The target was an FHA domain containing protein from Chthoniobacter, possibly a single domain of it.

Target sequence: MKILTIGRKGTDIVLEDAEKQISRLHAELTITDNGRYYLVDCGSSNGTAIKRNGAWKPVKQEYVSGDDEVRFGGYFSIQVSDLLRKAQEPVTRYS

Starting minibinder sequence: SQKAELARLAGRLVYLAERIERGPSPALQREFQEARQRFYRIRRELWDRGALTRAELARHKRFLEFMRKRFPPVVMPQ

Folding the sequences together gives this model.
């Protein structure tokens, strides 16, 4: 069981958002022991959504799959598999 | 204070989860969801203004991991 925090600042997954639509602490993604993903909005200012049938559905908490597309705030969307890939990128890696 | 409210909400979340585990009801589930949303909102507000330390955020993360592990049908319903 692992929780990854998502936001603009100080979180496990840091999303760059020049429009400042993403909260500093926006959401959490849980990786369950059986390999499922559970997305929770952390009371964000501009909301969290999941794409269903070509439209954005608001989400407070929902099971998601790697091929689901999710949106944080009004502009930033990403596939869950790409979110997970971002969690593996070294934040302090400097070349 | 908001930190005292977070501590109270954490205790309430455990209490409601134990109640739901013994006897689920739509009213108890709604109370749990509302308390959880309030917990998240207050934590975010503290984080936004720099009033929550990294150690405190980590402690809240460990608490939420405990809740998900101990009460999975309540915390992560299908």
């Amino acid at each position: 069981m692992k929780i990854l925090t998502i936001g603009r600042k100080g979180t496990d997954i840091v999303l760059e958002d020049a429009e400042k639509q993403i909260s500093r602490l926006h959401a959490e993604l849980t990786i369950t022991d059986n390999g499922r993903y559970y997305l929770v909005d952390c009371g964000s200012s501009n909301g969290t959504a999941i794409k269903r049938n070509g439209a954005w559905k608001p989400v407070k908490q929902e099971y998601v799959s790697g091929d689901d597309e999710v949106r944080f705030g009004g502009y930033f969307s990403i596939q869950v598999s790409d979110l997970l890939r971002k969690a593996q990128e070294p934040v302090t890696r400097y070349s | 204070s908001q930190k005292a409210e977070l501590a109270r909400l954490a205790g309430r979340l455990v209490y409601l989860a134990e109640r739901i585990e013994r006897g689920p009801s739509p009213a108890l589930q709604r109370e749990f969801q509302e308390a959880r949303q309030r917990f998240y909102r207050i934590r975010r507000e503290l984080w936004d203004r720099g009033a929550l330390t990294r150690a405190e955020l980590a402690r809240h993360k460990r608490f939420l991991e405990f809740m998900r592990k101990r009460f999975p049908p309540v915390v992560m319903p299908q």

Every statement about binding rests on a computed assessment of a predicted structure, and nothing was measured.

## Variant 1: Y40R

The Y40R mutation was computed to be strongly unfavorable. In the starting design, which served as the baseline, Tyr40 on the binder's second helix hydrogen-bonded to target Glu28 and lay against Glu28, Val40 and Cys42. The variant could not be placed reliably on the target. Arginine might in principle pair with Glu28, but it was probably a poor substitute for an aromatic ring over the nonpolar Val40 and Cys42.

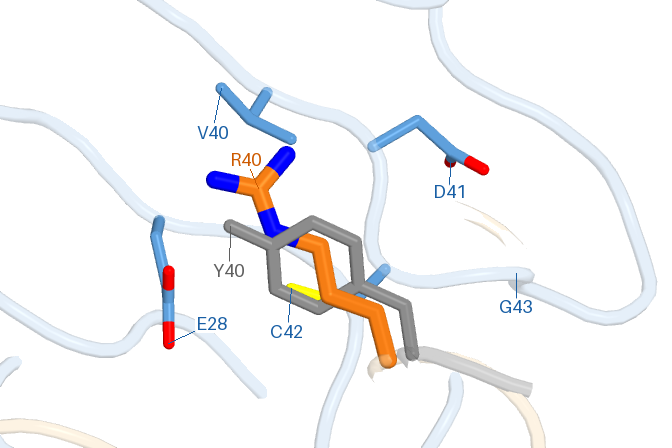
Y40R laid onto the earlier pose near target Glu28, Val40 and Cys42, with the old side chain in gray, the new one in orange and target residues in blue. Each close-up shows one of several predicted models, with close polar atoms joined by dashes; the discussion ignores those that don't recur across predictions.

## Variant 2: E65Y

With E65Y, the design scored far below the baseline. Glu65, on the binder's third helix, had rested against Ile3 in a target strand. A tyrosine might seem a natural partner for isoleucine, yet no dependable complex was predicted, so the bulky ring may not have fitted there.

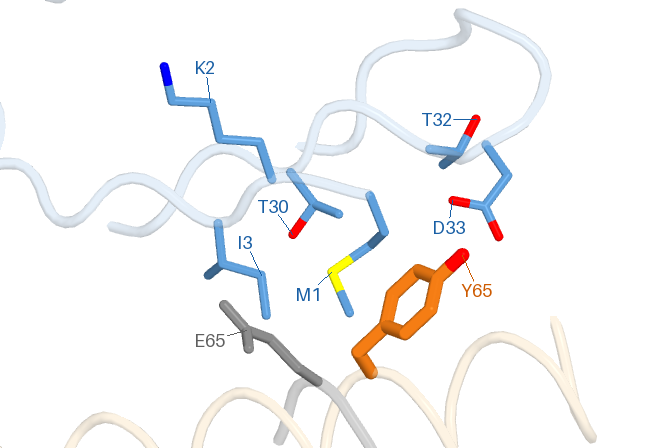
E65Y beside target Met1, Lys2 and Ile3.

## Variant 3: K61N+M76R

The K61N+M76R variant was much less likely to bind, by the model, and its position on the target was uncertain. Lys61 in the third helix had formed a salt bridge with target Asp12, while touching Ile3 and hydrogen-bonding to its backbone. Met76, in the binder's terminal loop, had lain across target Thr32, Tyr38 and Tyr63. The mutations removed a charge from an ion pair and placed one on a largely aromatic patch; either could have been costly.

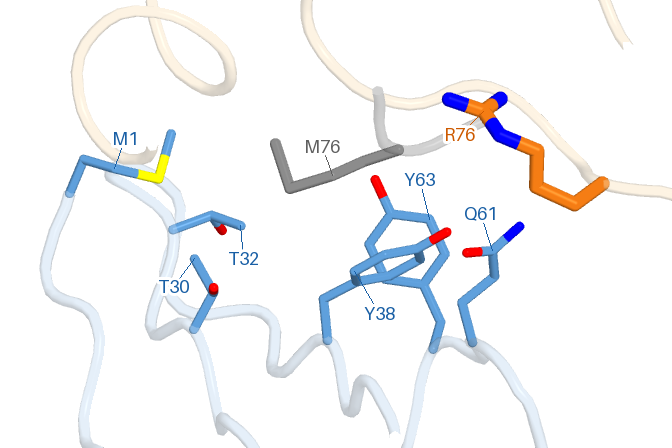
M76R laid onto the earlier pose near target Thr32, Tyr38 and Tyr63.

## Variant 4: Y40V+R44Q

For Y40V+R44Q, the predicted effect was strongly negative, and no reliable binding mode emerged. Valine lacks the reach and hydroxyl group with which binder Tyr40 had engaged target Glu28. Arg44, one helical turn away, had touched target Gly43 and hydrogen-bonded to its backbone, which the shorter glutamine might not reach. Their separate effects were not resolved.

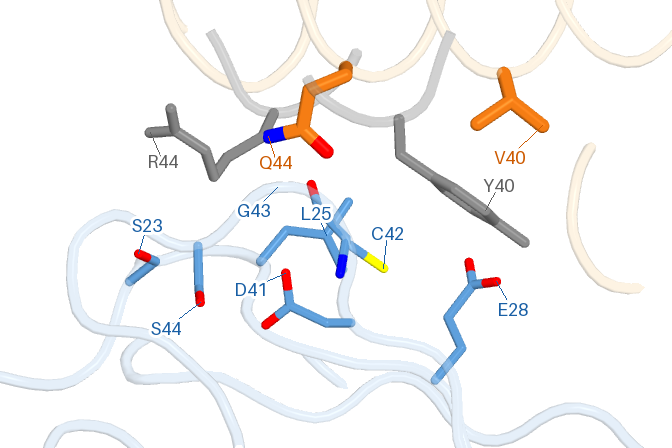
Y40V+R44Q near target Glu28, Cys42 and Gly43.

## Variant 5: M76I

M76I was expected to give a weaker binder than the baseline, and the model did not settle on a trustworthy pose. Although the binder side chain stayed hydrophobic, isoleucine is branched and less flexible than methionine. Its shape plausibly suited the surface of target Thr32, Tyr38 and Tyr63 less well.

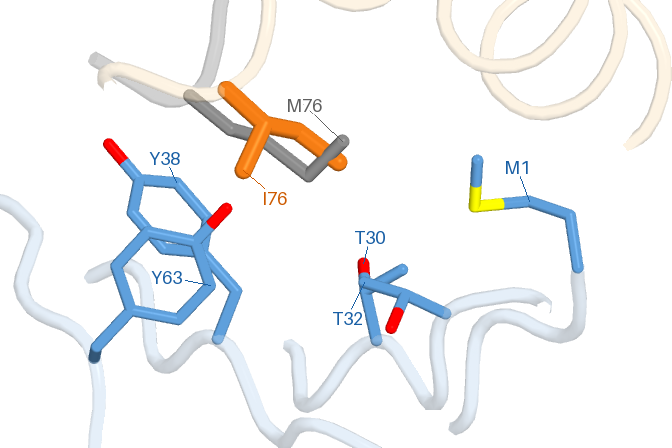
M76I beside target Thr32, Tyr38 and Tyr63.

## Variant 6: Q33Y+Q37D

The Q33Y+Q37D variant scored far above the baseline. Both positions lie on the binder's second helix. Gln33 had only grazed target Gln61, whereas Tyr33 lay against it and formed a hydrogen bond. Gln37 had rested on target Lys60; Asp37 made little contact in this model, although it put a complementary charge nearby.

Elsewhere, binder Arg44 gained a hydrogen bond to target Ser45 and binder Lys69 a salt bridge with target Asp33, while binder Lys61 lost its bond to the target Ile3 backbone. The gain could not be assigned to either mutation alone, and both were carried into the new baseline.

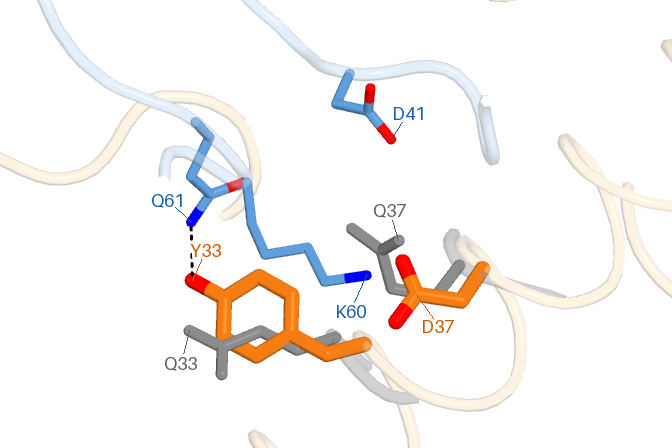
Q33Y+Q37D near target Lys60 and Gln61.

## Variant 7: R44E+E65F

R44E+E65F was computed to be highly unfavorable, leaving no credible docked arrangement. Binder Arg44 had hydrogen-bonded to the target's Gly43 backbone and Ser45, and glutamate reversed its charge and removed its donor groups. Binder Glu65 now had a hydrogen bond to the target Ile3 backbone, which a phenylalanine side chain cannot form. The result echoed E65Y, though either mutation could have been responsible.

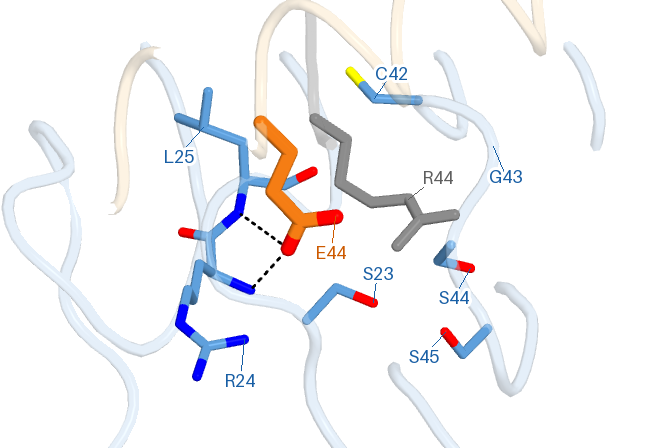
R44E beside the target loop containing Gly43, Ser44 and Ser45.

## Variant 8: K61R+L64W

The model rated K61R+L64W far less likely to bind than the baseline. On the binder's third helix, Arg61 kept the salt bridge with target Asp12 but lost the lysine's packing against Ile3. Leu64 had been at the fringe of target Ile3 and Glu28, and Trp64 merely brushed Ile3. The added bulk thus brought no additional packing.

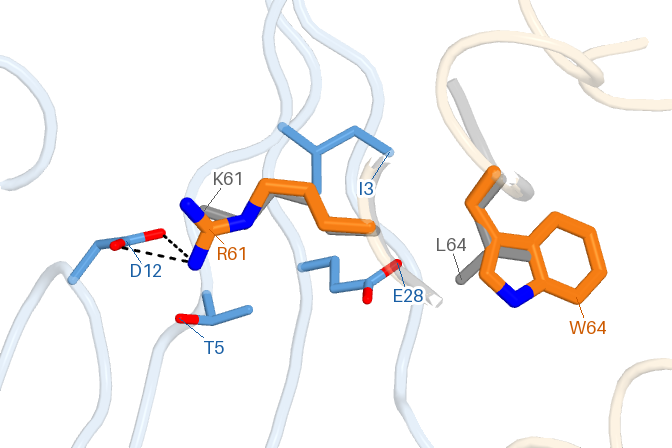
K61R+L64W near target Ile3, Thr5, Asp12 and Glu28.

## Variant 9: R68M

R68M was expected to make a stronger binder. Arg68, on the third helix, had packed against target Met1, Ile3 and Thr30, with a salt bridge to Glu28 and a hydrogen bond to Thr30. Methionine kept the packing and gave up the polar interactions.

Binder Lys61, Leu64 and Glu65 gained contact with target Thr5, Ile3 and Met1, respectively, although binder Tyr40 no longer packed against target Glu28. An uncharged side chain may have let the helix settle more closely on this largely nonpolar patch. R68M was added to the baseline.

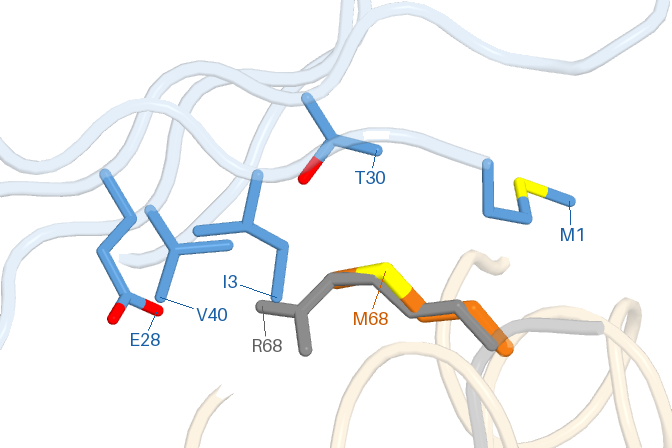
R68M among target Met1, Ile3, Glu28 and Thr30.

## Variant 10: D37F

The predicted effect of D37F was large and negative. In the updated baseline, binder Asp37 formed a salt bridge with target Lys60, against which phenylalanine could only pack. Binder Tyr33, Arg36 and Tyr40 gained contacts, but Arg43 lost its packing on target Leu25, Met68 left target Ile3, and Trp47 lost its hydrogen bond to the target Lys9 backbone. This suggested that the ion pair helped keep the whole binder in position.

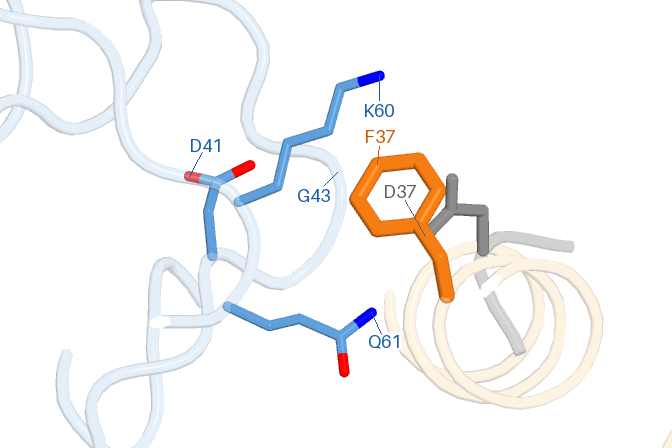
D37F beside target Lys60 and Gln61.

## Variant 11: D37F+D48E

D37F+D48E scored far below the baseline. Binder Phe37 touched target Gly43 and Lys60, with no salt bridge. Further along the second helix, Asp48 had bonded to target Arg24 through its own backbone; the longer Glu48 packed against Arg24 and hydrogen-bonded to the backbone of Arg24 and Leu25. However, neighboring binder Trp47 lost its hold on target Lys9 and Arg24. The new contacts did not offset the penalty already seen with D37F.

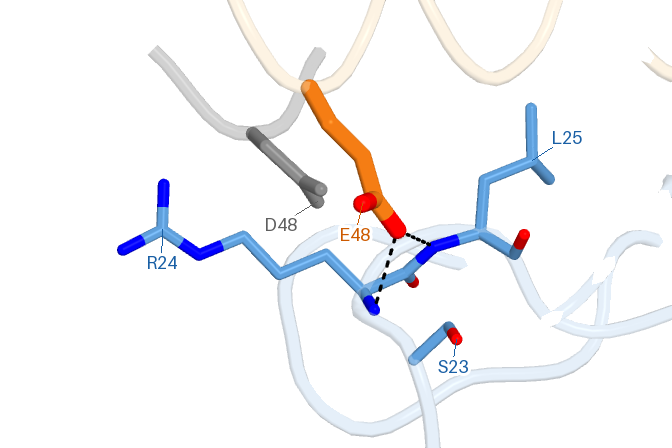
D48E beside target Ser23, Arg24 and Leu25.

## Variant 12: R43M+K69I

R43M+K69I was expected to be a much weaker binder, and its placement was unreliable. Arg43 on the binder's second helix had packed against target Leu25 while pairing with Glu28, and Lys69 on the third helix had paired with target Asp33. Neither hydrophobic replacement could form a salt bridge. With binder Arg68 already replaced, target Glu28 was probably left without a positive partner.

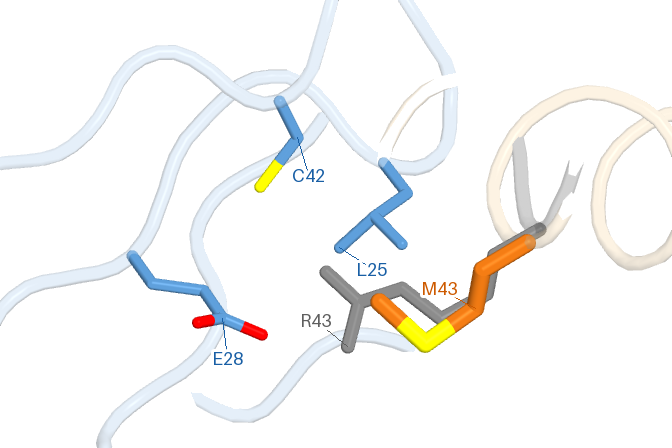
R43M near target Leu25, Glu28 and Cys42.

## Variant 13: K61R

On its own, K61R was computed to be strongly unfavorable. Binder Arg61 retained the salt bridge with target Asp12 and contact with Ile3, but not with Thr5. Binder Leu64, Met76 and Gln78 lost their packing on target Ile3, Met1 and Tyr63, respectively, while Gln78 gained a hydrogen bond to target Arg36. Charge alone was evidently insufficient, and the broader guanidinium group may have disturbed the fit of the third helix.

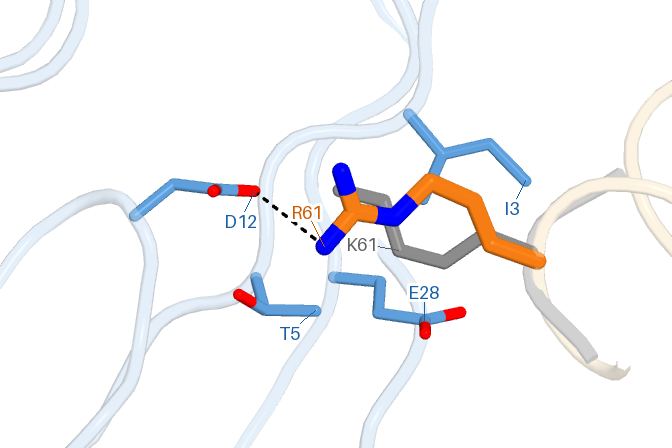
K61R near target Ile3, Thr5 and Asp12.

## Variant 14: D37F+R41E

By the model, D37F+R41E was far less likely to bind. Binder Phe37 lay against target Lys60 and Gln61 in place of the salt bridge. Position 41 of the second helix stayed peripheral, with either side chain only skimming target Cys42. Despite some new contacts, binder Arg43, Leu64 and Met76 lost packing. D37F alone had produced a large drop, so little could be inferred about R41E.

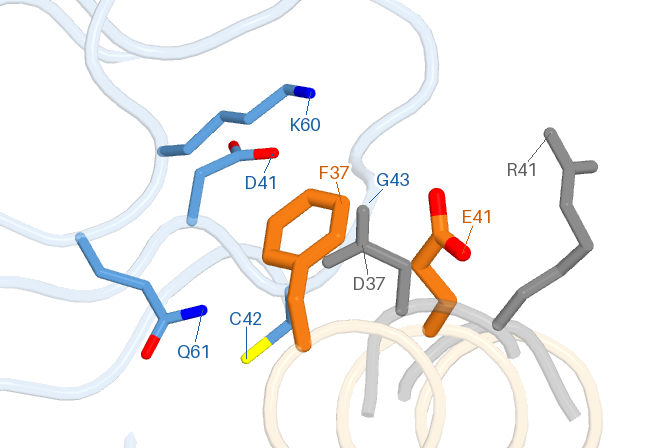
D37F+R41E near target Cys42, Gly43, Lys60 and Gln61.

## Variant 15: R36L+R43Q

R36L+R43Q had a strongly negative predicted effect, and the complex could not be modelled with confidence. Arg36 on the binder's second helix had hydrogen-bonded to target Gln61, which a leucine side chain cannot do. Glutamine at binder position 43 remained polar but lacked the charge to pair with target Glu28. Either loss might account for the result.

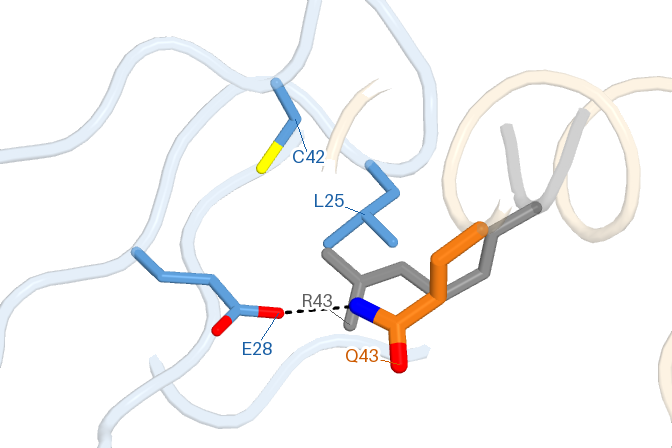
R43Q near target Leu25, Glu28 and Cys42.

## Variant 16: K61N+P77D

The K61N+P77D variant scored below the baseline. Binder Asn61 still touched target Ile3 and gained a hydrogen bond to Glu28, but gave up Thr5 and the Asp12 salt bridge. In the binder's terminal loop, Pro77 had lightly touched target Tyr38, Gln61 and Tyr63, and Asp77 made no persistent contact. Binder Arg43, Leu64 and Met76 lost packing, while Arg44 and Lys69 gained some. The contacts did not explain why the drop was milder than with K61R.

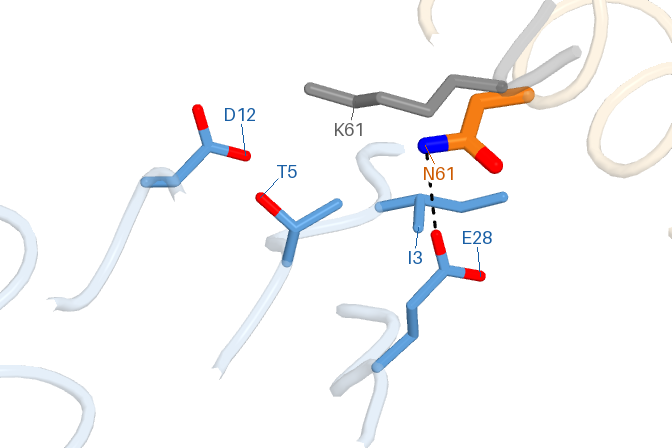
K61N near target Ile3, Thr5, Asp12 and Glu28.

## Variant 17: R43L

R43L was expected to yield a far weaker binder, for which no convincing pose was found. Leucine might have matched target Leu25, but it could not replace the salt bridge from binder Arg43 to target Glu28. This single mutation agreed with the variants containing R43M and R43Q, suggesting a need for a long, positively charged side chain here.

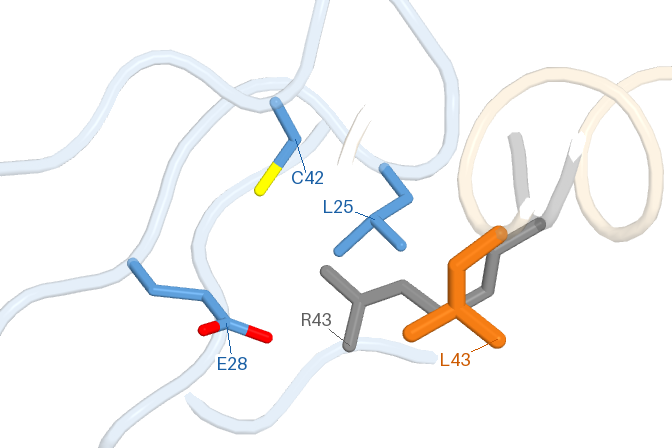
R43L near target Leu25, Glu28 and Cys42.

## Final design

The best design carried Q33Y+Q37D+R68M. It scored far above the starting design, and its interface was predicted with confidence.

Final sequence: SQKAELARLAGRLVYLAERIERGPSPALQREFYEARDRFYRIRRELWDRGALTRAELARHKRFLEFMMKRFPPVVMPQ

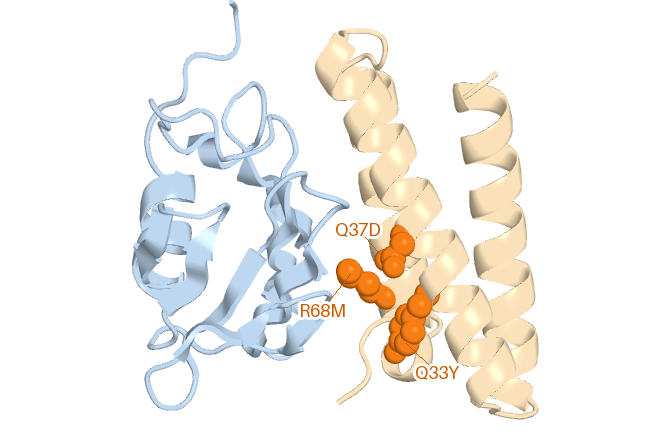
The whole final complex, with the target in pale blue, the binder in pale orange and side chains that differ from the start as orange spheres.

## What the predictions favored

On the binder's second helix, the predictions favored an acid at position 37 facing target Lys60, an aromatic ring at 40 over target Val40 and Cys42, and arginine at 43 reaching target Leu25 and Glu28. Binder Tyr33 and Arg36 hydrogen-bonded to target Gln61, and binder Arg44 to target Gly43 and Ser45, but these positions were changed only in combination. Binder Trp47, never mutated, lay against target Gly10, Arg24 and Leu25.

On the third helix, the model preferred lysine at 61 for target Asp12 and Thr5, glutamate at 65 beside the target Ile3 backbone, and methionine over arginine at 68 against target Met1, Ile3 and Thr30. Binder Lys69 paired with target Asp33. In the terminal loop, flexible Met76 was favored over isoleucine for the patch around target Tyr38 and Tyr63.

The predictions argued against aromatic residues at binder positions 37 and 65, against neutralizing Arg43, and against assuming that conservative mutations such as K61R or M76I are harmless. Overall, they favored keeping the charged partners of target Asp12, Glu28 and Lys60, with nonpolar packing around target Met1 and Ile3.